Tuning a nanobody against a Micromonospora phosphopantetheine attachment site

The starting design was a 121-residue nanobody, modelled against the helices and neighbouring loops of a phosphopantetheine attachment site from Micromonospora.

Target sequence: MTAQLSDQILAVFRVVLKNPSMSAEDDFFESGGDSTAAVDAAAMINQQTGVAVPIAQMFIYPTAEELAEALSSLSA

Starting nanobody: QVQLVESGGGLVQAGGSLRLSCAASGFTLSSYEAWWYRQAPGKEREWVAAITASGGSTWYADSVKGRFTISRDNAKNTVYLQMNSLKPEDTAVYYCNVVPASASGGGKSYWGQGTQVTVSA

Folding the sequences together gives this model.
């Protein structure tokens, strides 16, 4: 479940940043993302997966792995 | 009971303005991020604007930048979308969505029922 979500988030990050080589461990903001791109990514993740992504989570957990883990713990 | 209720939609001529409201009942908005989405017929739902729980930061889709303003009044438990210089392309059902701002909280997100905005030429 978390691994599937991590793959889905990574796919969104790659599209938003136009970086198809990005890995699940790469920091979104160090890879060229800004706050507007983060909002785009959060909205796209929600649209594709149904998982709501708070903008604050993007800043705290800026890699696909970290974000997937944080969001999976919200599934209670 | 927990609800988000949008209001302020309607028919307006191009170039006109509308102010949408999203009022929460049964819970307090002050710890929630707020988002406006819209969905036009035959299109996917798209985000329009977002605001932090404190109101300290706002974001806008490129299609509405400079025309729309998101704001909040936490004392009134309400989020707003001021829409200026409206175009026929802005015609859609507008939805309010609130998401807990907590990094690790298991909080619930809430959606309103939507309010129709129709912009005539």
């Amino acid at each position: 479940m978390t691994a599937q979500l991590s793959d889905q988030i990574l796919a969104v990050f790659r599209v938003v940043l136009k970086n198809p080589s990005m890995s699940a461990e790469d920091d979104f903001f160090e890879s060229g993302g800004d706050s507007t791109a983060a909002v785009d990514a959060a909205a796209m993740i929600n649209q594709q997966t149904g998982v709501a992504v708070p903008i604050a989570q993007m800043f705290i957990y800026p890699t696909a792995e970290e974000l997937a883990e944080a969001l999976s713990s919200l599934s209670a | 009971q927990v609800q988000l209720v949008e209001s302020g939609g309607g028919l307006v001529q191009a170039g006109g303005s509308l102010r949408l409201s999203c009022a929460a009942s049964g819970f307090t908005l002050s710890s929630y991020e707020a988002w406006w989405y819209r969905q036009a017929p035959g299109k996917e739902r798209e985000w329009v604007a977002a605001i932090t729980a404190s109101g300290g930061s706002t974001w806008y889709a490129d299609s509405v930048k400079g025309r729309f303003t998101i704001s909040r009044d936490n004392a009134k438990n309400t989020v707003y979308l001021q829409m200026n210089s409206l175009k026929p392309e802005d015609t859609a059902v507008y939805y309010c969505n609130v998401v807990p701002a907590s990094a690790s909280g298991g909080g619930k997100s809430y959606w309103g029922q939507g309010t129709q905005v129709t912009v005539s030429a």

Every complex described here was computed, so both structures and binding outcomes are predictions rather than measurements. Residues are numbered sequentially along each chain, not by an antibody scheme.

The binder's Trp35, Trp47 and Trp59 gathered around the target's Val39, with Trp35 and Trp59 also reaching Ile55. Glu33 in CDR1 hydrogen-bonded to the target backbone at Ile55 and Ala56, while Val99 in CDR3 rested against Ala52 and Pro54. The framework's Tyr37, Glu44 and Trp47 made hydrogen bonds to the target's Asn46, Gln47 and Asp40, respectively. Each mutant carried one binder substitution and was compared with the incumbent, the best design up to then.

1. The predicted binding verdict on A103D was that it worsened. Ala103 in CDR3 had only grazed the target's Gln57, Ile60 and Tyr61, and with aspartate the binder could not be placed reliably. A charge may have been unwelcome beside this partly greasy surface.

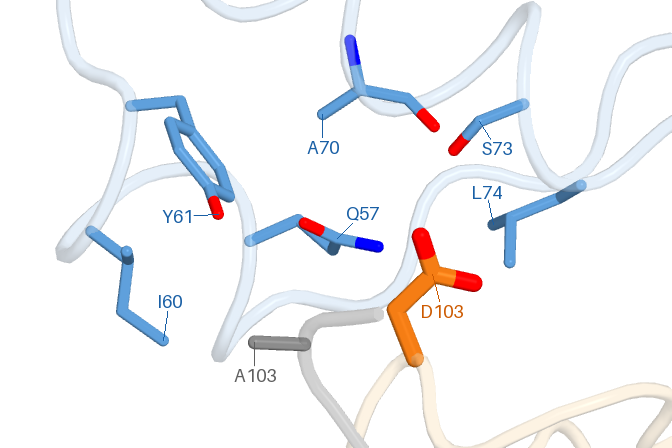
A103D overlaid on the earlier pose near Gln57, Ile60 and Tyr61, with the old side chain gray, the new one orange and target residues blue. The close-ups each come from a single predicted structure, whose polar contacts are dashed; a bond that most other predictions lack is treated as absent in the text.

2. For A103Y, the predicted outcome was a gain of affinity. Where alanine had made glancing contact, tyrosine lay against the target's Pro54 and Leu74 and hydrogen-bonded to the Ala52 backbone. A broad ring with a polar tip seemed to suit nonpolar side chains next to exposed backbone. This mutant became the incumbent.

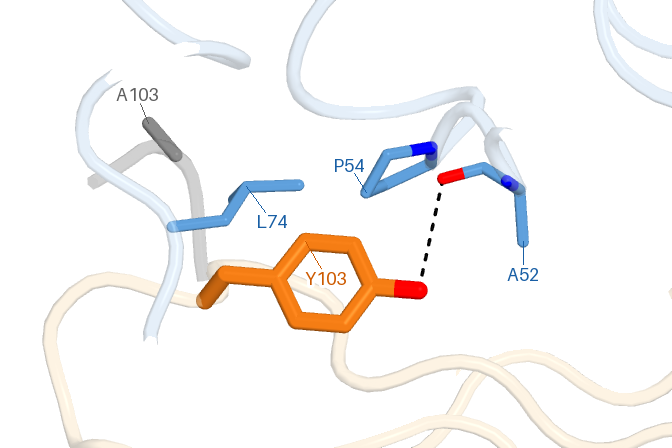
A103Y with the target's Ala52, Pro54 and Leu74, the old binder overlaid on the new pose.

3. The thing to know about S102A is that it greatly weakened the predicted interaction. Ser102 in CDR3 had just brushed the target's Gln57, yet losing its hydroxyl left no dependable pose. So faint a contact does not explain the result; the serine may have helped shape the loop.

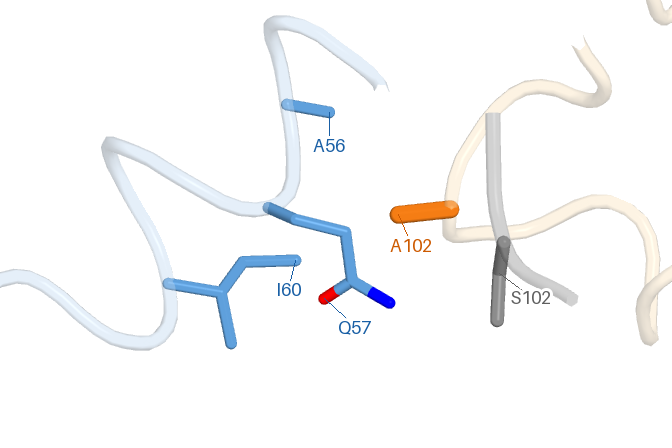
S102A beside the target's Ala56, Gln57 and Ile60.

4. With Y103S, predicted binding went down sharply. The model no longer settled on a placement. Serine kept a hydroxyl, but was presumably too short to reach the target's Ala52 backbone or cover Pro54 and Leu74 as tyrosine had.

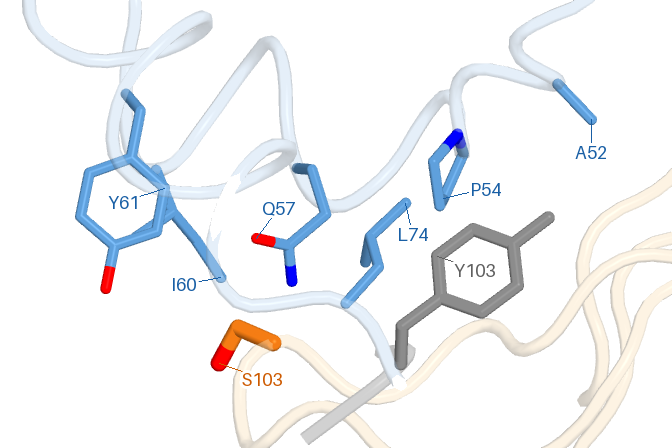
Y103S overlaid on the earlier pose near the target's Ala52, Pro54 and Leu74.

5. The modelled grip of the G107E mutant loosened severely. Gly107 in CDR3 had no consistent target contact, so lost contacts cannot explain why the pose became uncertain. Glycine allows backbone angles that other residues resist, and the loop may have needed them.

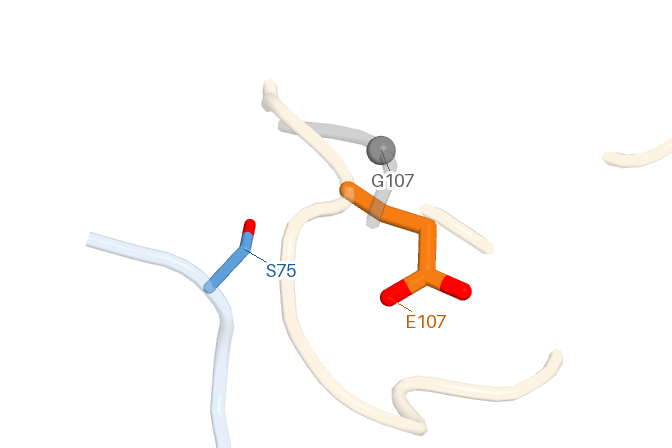
G107E overlaid on the earlier pose near the target's Ser75.

6. For W35V, the computed verdict was much worse binding. The binder's Trp35, in CDR1, had spanned the target's Val39, Ala42, Ala43 and Ile55, and valine gave no trustworthy complex. Although also hydrophobic, it was probably too small to fill that space.

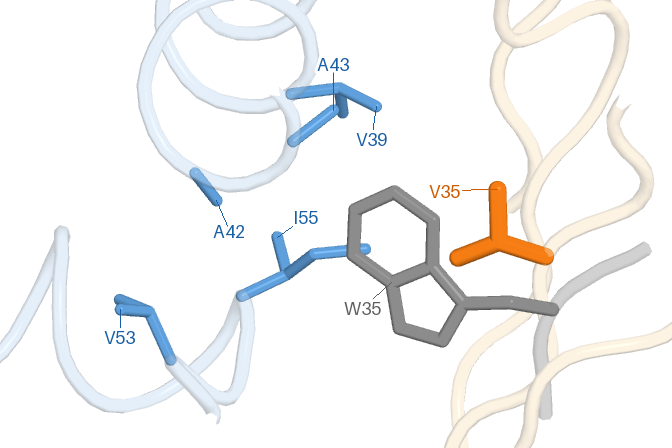
W35V among the target's Val39, Ala42, Ala43 and Ile55.

7. The predicted outcome for V99T was a probable loss of affinity. Threonine touched the target's Ala52 and Pro54 just as valine had. If the loss was real, it may reflect putting a hydroxyl where a methyl had met nonpolar neighbours.

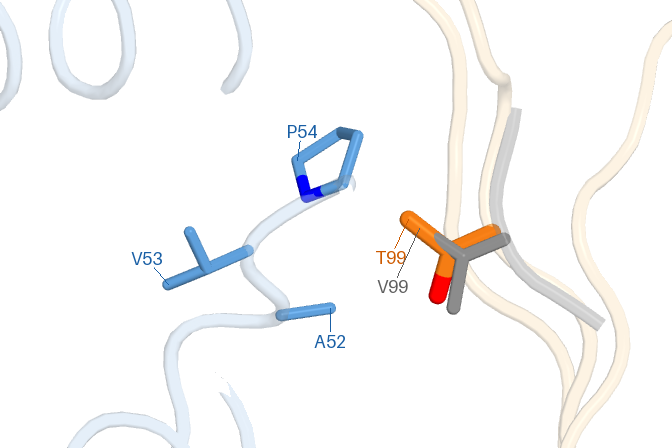
V99T against the target's Ala52, Val53 and Pro54.

8. The main point about W59V is that it weakened the modelled interaction. Trp59 in CDR2 had hydrogen-bonded to the target's Ser35 and contacted Ser35, Thr36, Val39 and Ile55. Valine still touched Ser35 and Val39 but lost the rest, suggesting that the indole's reach and its hydrogen-bond donor were useful.

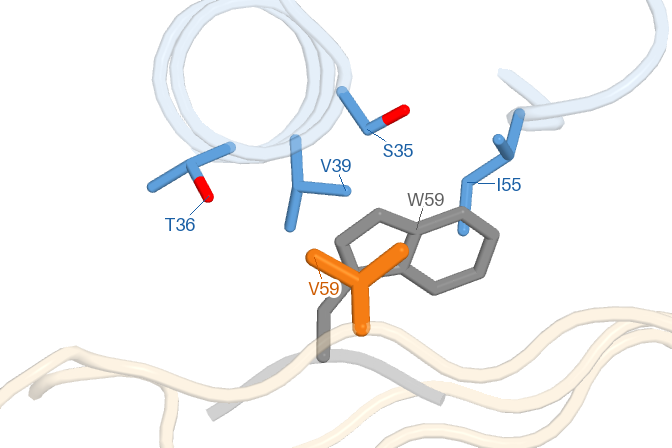
W59V with the target's Ser35, Thr36, Val39 and Ile55.

9. What happened with Y103T was that predicted binding fell steeply. As with serine, a well-defined pose disappeared along with the tyrosine that had met the target's Ala52, Pro54 and Leu74. An extra methyl was apparently no replacement for an aromatic ring.

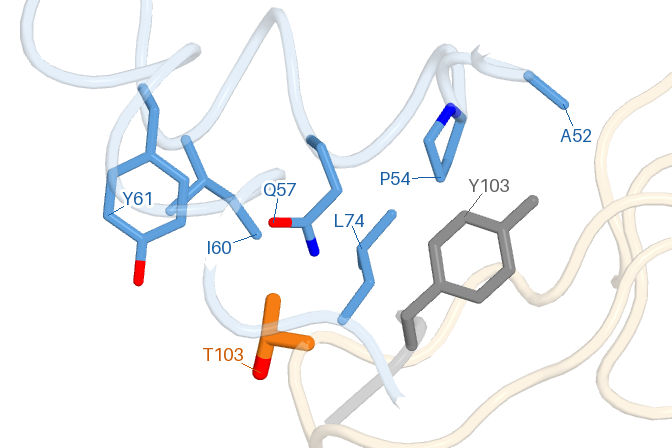
Y103T overlaid on the earlier pose near the target's Ala52, Pro54 and Leu74.

10. The E33D mutant's predicted hold on the target tightened. Aspartate kept glutamate's contact with the target's Ile55 and the hydrogen bond to its backbone, but gave up Pro54 and the Ala56 bond. The shorter side chain may have positioned its carboxylate with less strain or less loss of freedom. E33D joined A103Y in the incumbent.

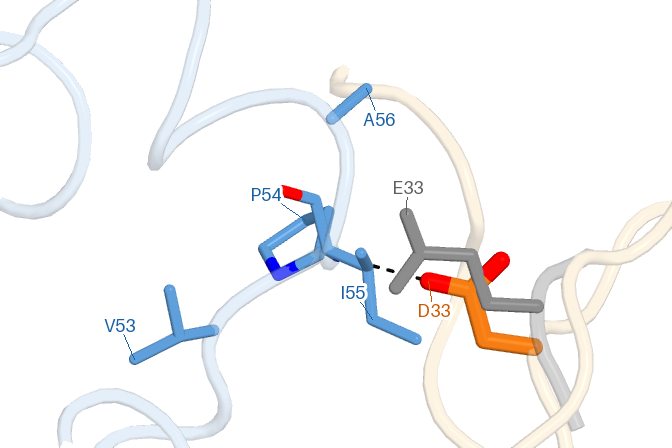
E33D beside the target's Pro54, Ile55 and Ala56.

11. The verdict on D33Q was that predicted binding worsened greatly. Aspartate had bonded to the target's Ile55 backbone, whereas glutamine yielded no reliable pose. It was both longer and uncharged, and either difference could have hurt a close fit to backbone NH groups.

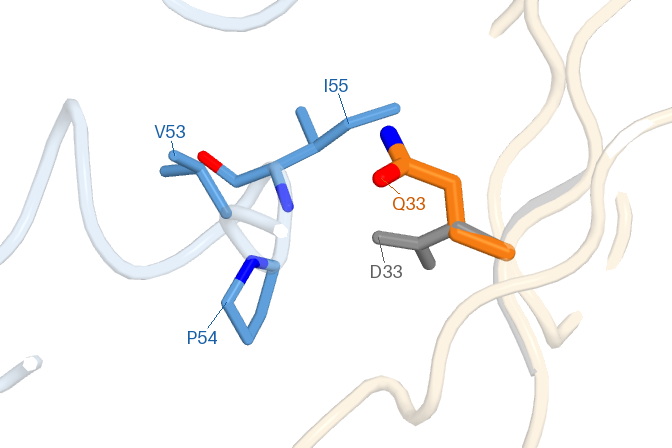
D33Q overlaid on the earlier pose near the target's Val53, Pro54 and Ile55.

12. For P100Y, the computed outcome was a gain of affinity. Tyrosine, like the proline before it, only skimmed the target's Pro54. The gains came further along CDR3: the backbones of Ser102 and Gly105 hydrogen-bonded to the target's Gln57, and Tyr103 met Ile60. Removing proline's constraint may have let the loop settle differently. This substitution was also carried forward.

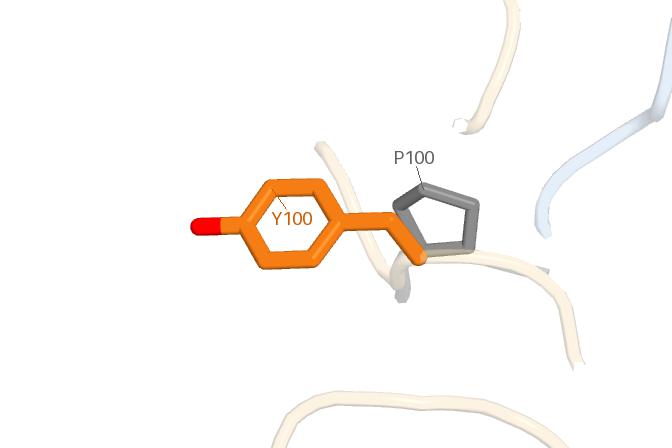
P100Y in close-up, with no target residue near enough to be drawn.

13. The thing to note about D33E is that it greatly weakened the predicted interaction. Glutamate regained the target's Pro54 and the Ala56 backbone bond, while the bond to the target's Gln47 passed from the binder's Arg45 backbone to Glu44. The contacts alone do not explain the drop, but the preference for the shorter acid held with Tyr100 present.

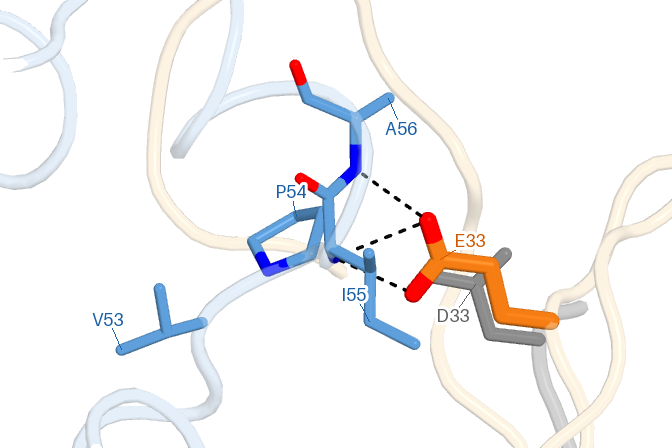
D33E beside the target's Pro54, Ile55 and Ala56.

14. With S109Q, expected binding went down a long way. Ser109 in CDR3 had lightly touched the target's Ala52; glutamine leaned on it and hydrogen-bonded to Asn46 and the Gly50 backbone. However, the binder's Gly105 lost its bonds to Gln57 and Ala70, and Gly106 its bond to Leu71. The local gain appeared to cost the loop its seating.

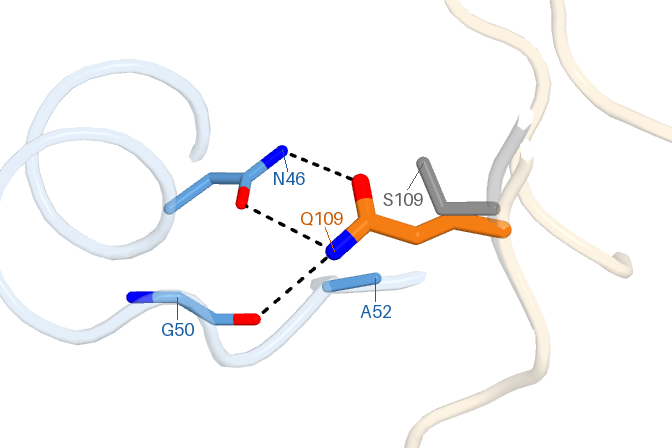
S109Q with the target's Asn46, Gly50 and Ala52.

15. The modelled grip of G105N loosened drastically. The backbone of Gly105 had bonded to the target's Gln57 and Ala70, but asparagine kept no lasting contact. The binder's Ser102, Tyr103 and Gly106 also lost Gln57, Ile60 and Leu71, respectively. The turn probably had no room for a side chain, or needed glycine's flexibility.

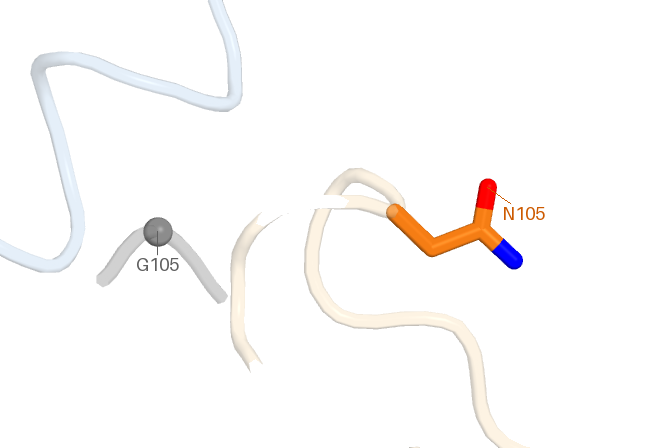
G105N with the old binder overlaid on the new pose and no target residue near enough to be drawn.

16. For G107D, the predicted verdict was far worse binding. By now Gly107 made a backbone-to-backbone hydrogen bond with the target's Ala52, whereas aspartate merely brushed Leu74 and Ser75. The bonds from the binder's Ser102 and Gly105 vanished too. Together with G107E, this suggested a need for glycine, although both replacements were acidic and charge may have contributed.

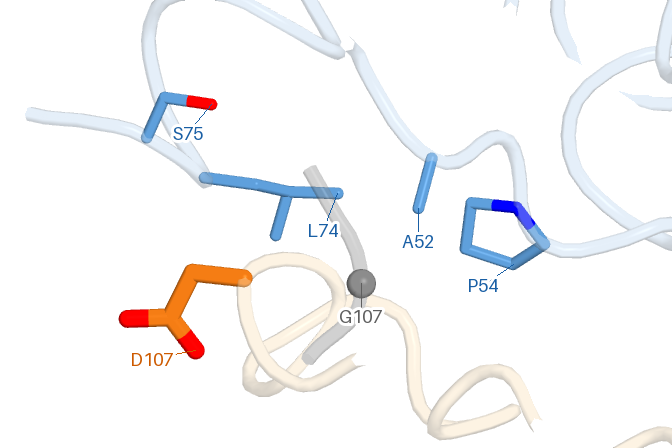
G107D near the target's Ala52, Pro54, Leu74 and Ser75.

17. The predicted outcome for G105R was a loss of affinity. Arginine formed no stable contact in place of glycine's bonds to the target's Gln57 and Ala70, and the binder's Ser102, Gly106 and Gly107 lost their backbone bonds as well. That both asparagine and arginine unseated the loop pointed to glycine itself as the important feature.

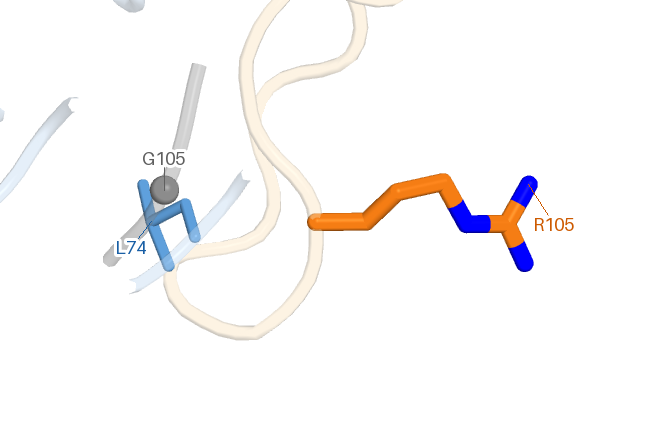
G105R near the target's Leu74, the old binder overlaid on the new pose.

The best design overall was the mutant from paragraph 12, carrying E33D+P100Y+A103Y. It was predicted to bind far better than the start, with a confidently modelled interface.

Final nanobody: QVQLVESGGGLVQAGGSLRLSCAASGFTLSSYDAWWYRQAPGKEREWVAAITASGGSTWYADSVKGRFTISRDNAKNTVYLQMNSLKPEDTAVYYCNVVYASYSGGGKSYWGQGTQVTVSA

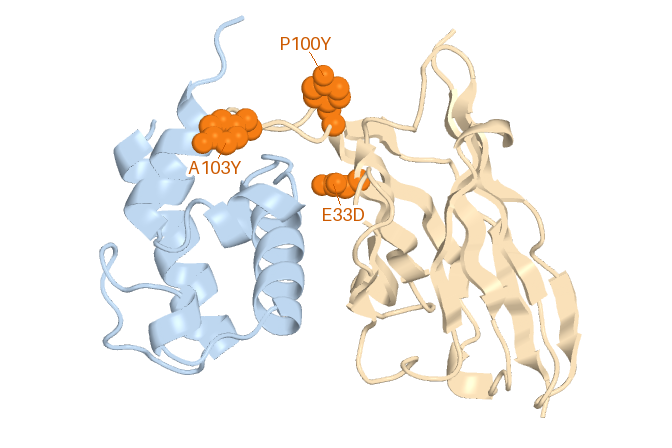
The whole final complex, with the target pale blue, the binder pale orange and the side chains changed by E33D+P100Y+A103Y as orange spheres.

For this target, the predictions favored broad aromatic cover over the hydrophobic patch around Val39, Ala43 and Ile55. The binder's Trp35 and Trp59 supplied it, together with the untested Trp47, and shrinking either of the first two to valine was costly. The target's Ile55 backbone was best met by a short acid at binder position 33, rather than glutamate or glutamine. Its Ala52 and Pro54 probably preferred nonpolar valine to threonine at binder position 99.

In CDR3, the predictions favored tyrosine over proline at 100, serine at 102, and tyrosine at 103, which finished against the target's Ile60. The binder's Ser104 bonded to Ser73, and the backbone of Gly105, Gly106 and Gly107 paired with Ala70, Leu71 and Ala52. The changes to avoid were small or acidic residues at 103, side chains at 105 or 107, and a longer residue at 109 that gained contacts of its own while the loop lost its backbone bonds.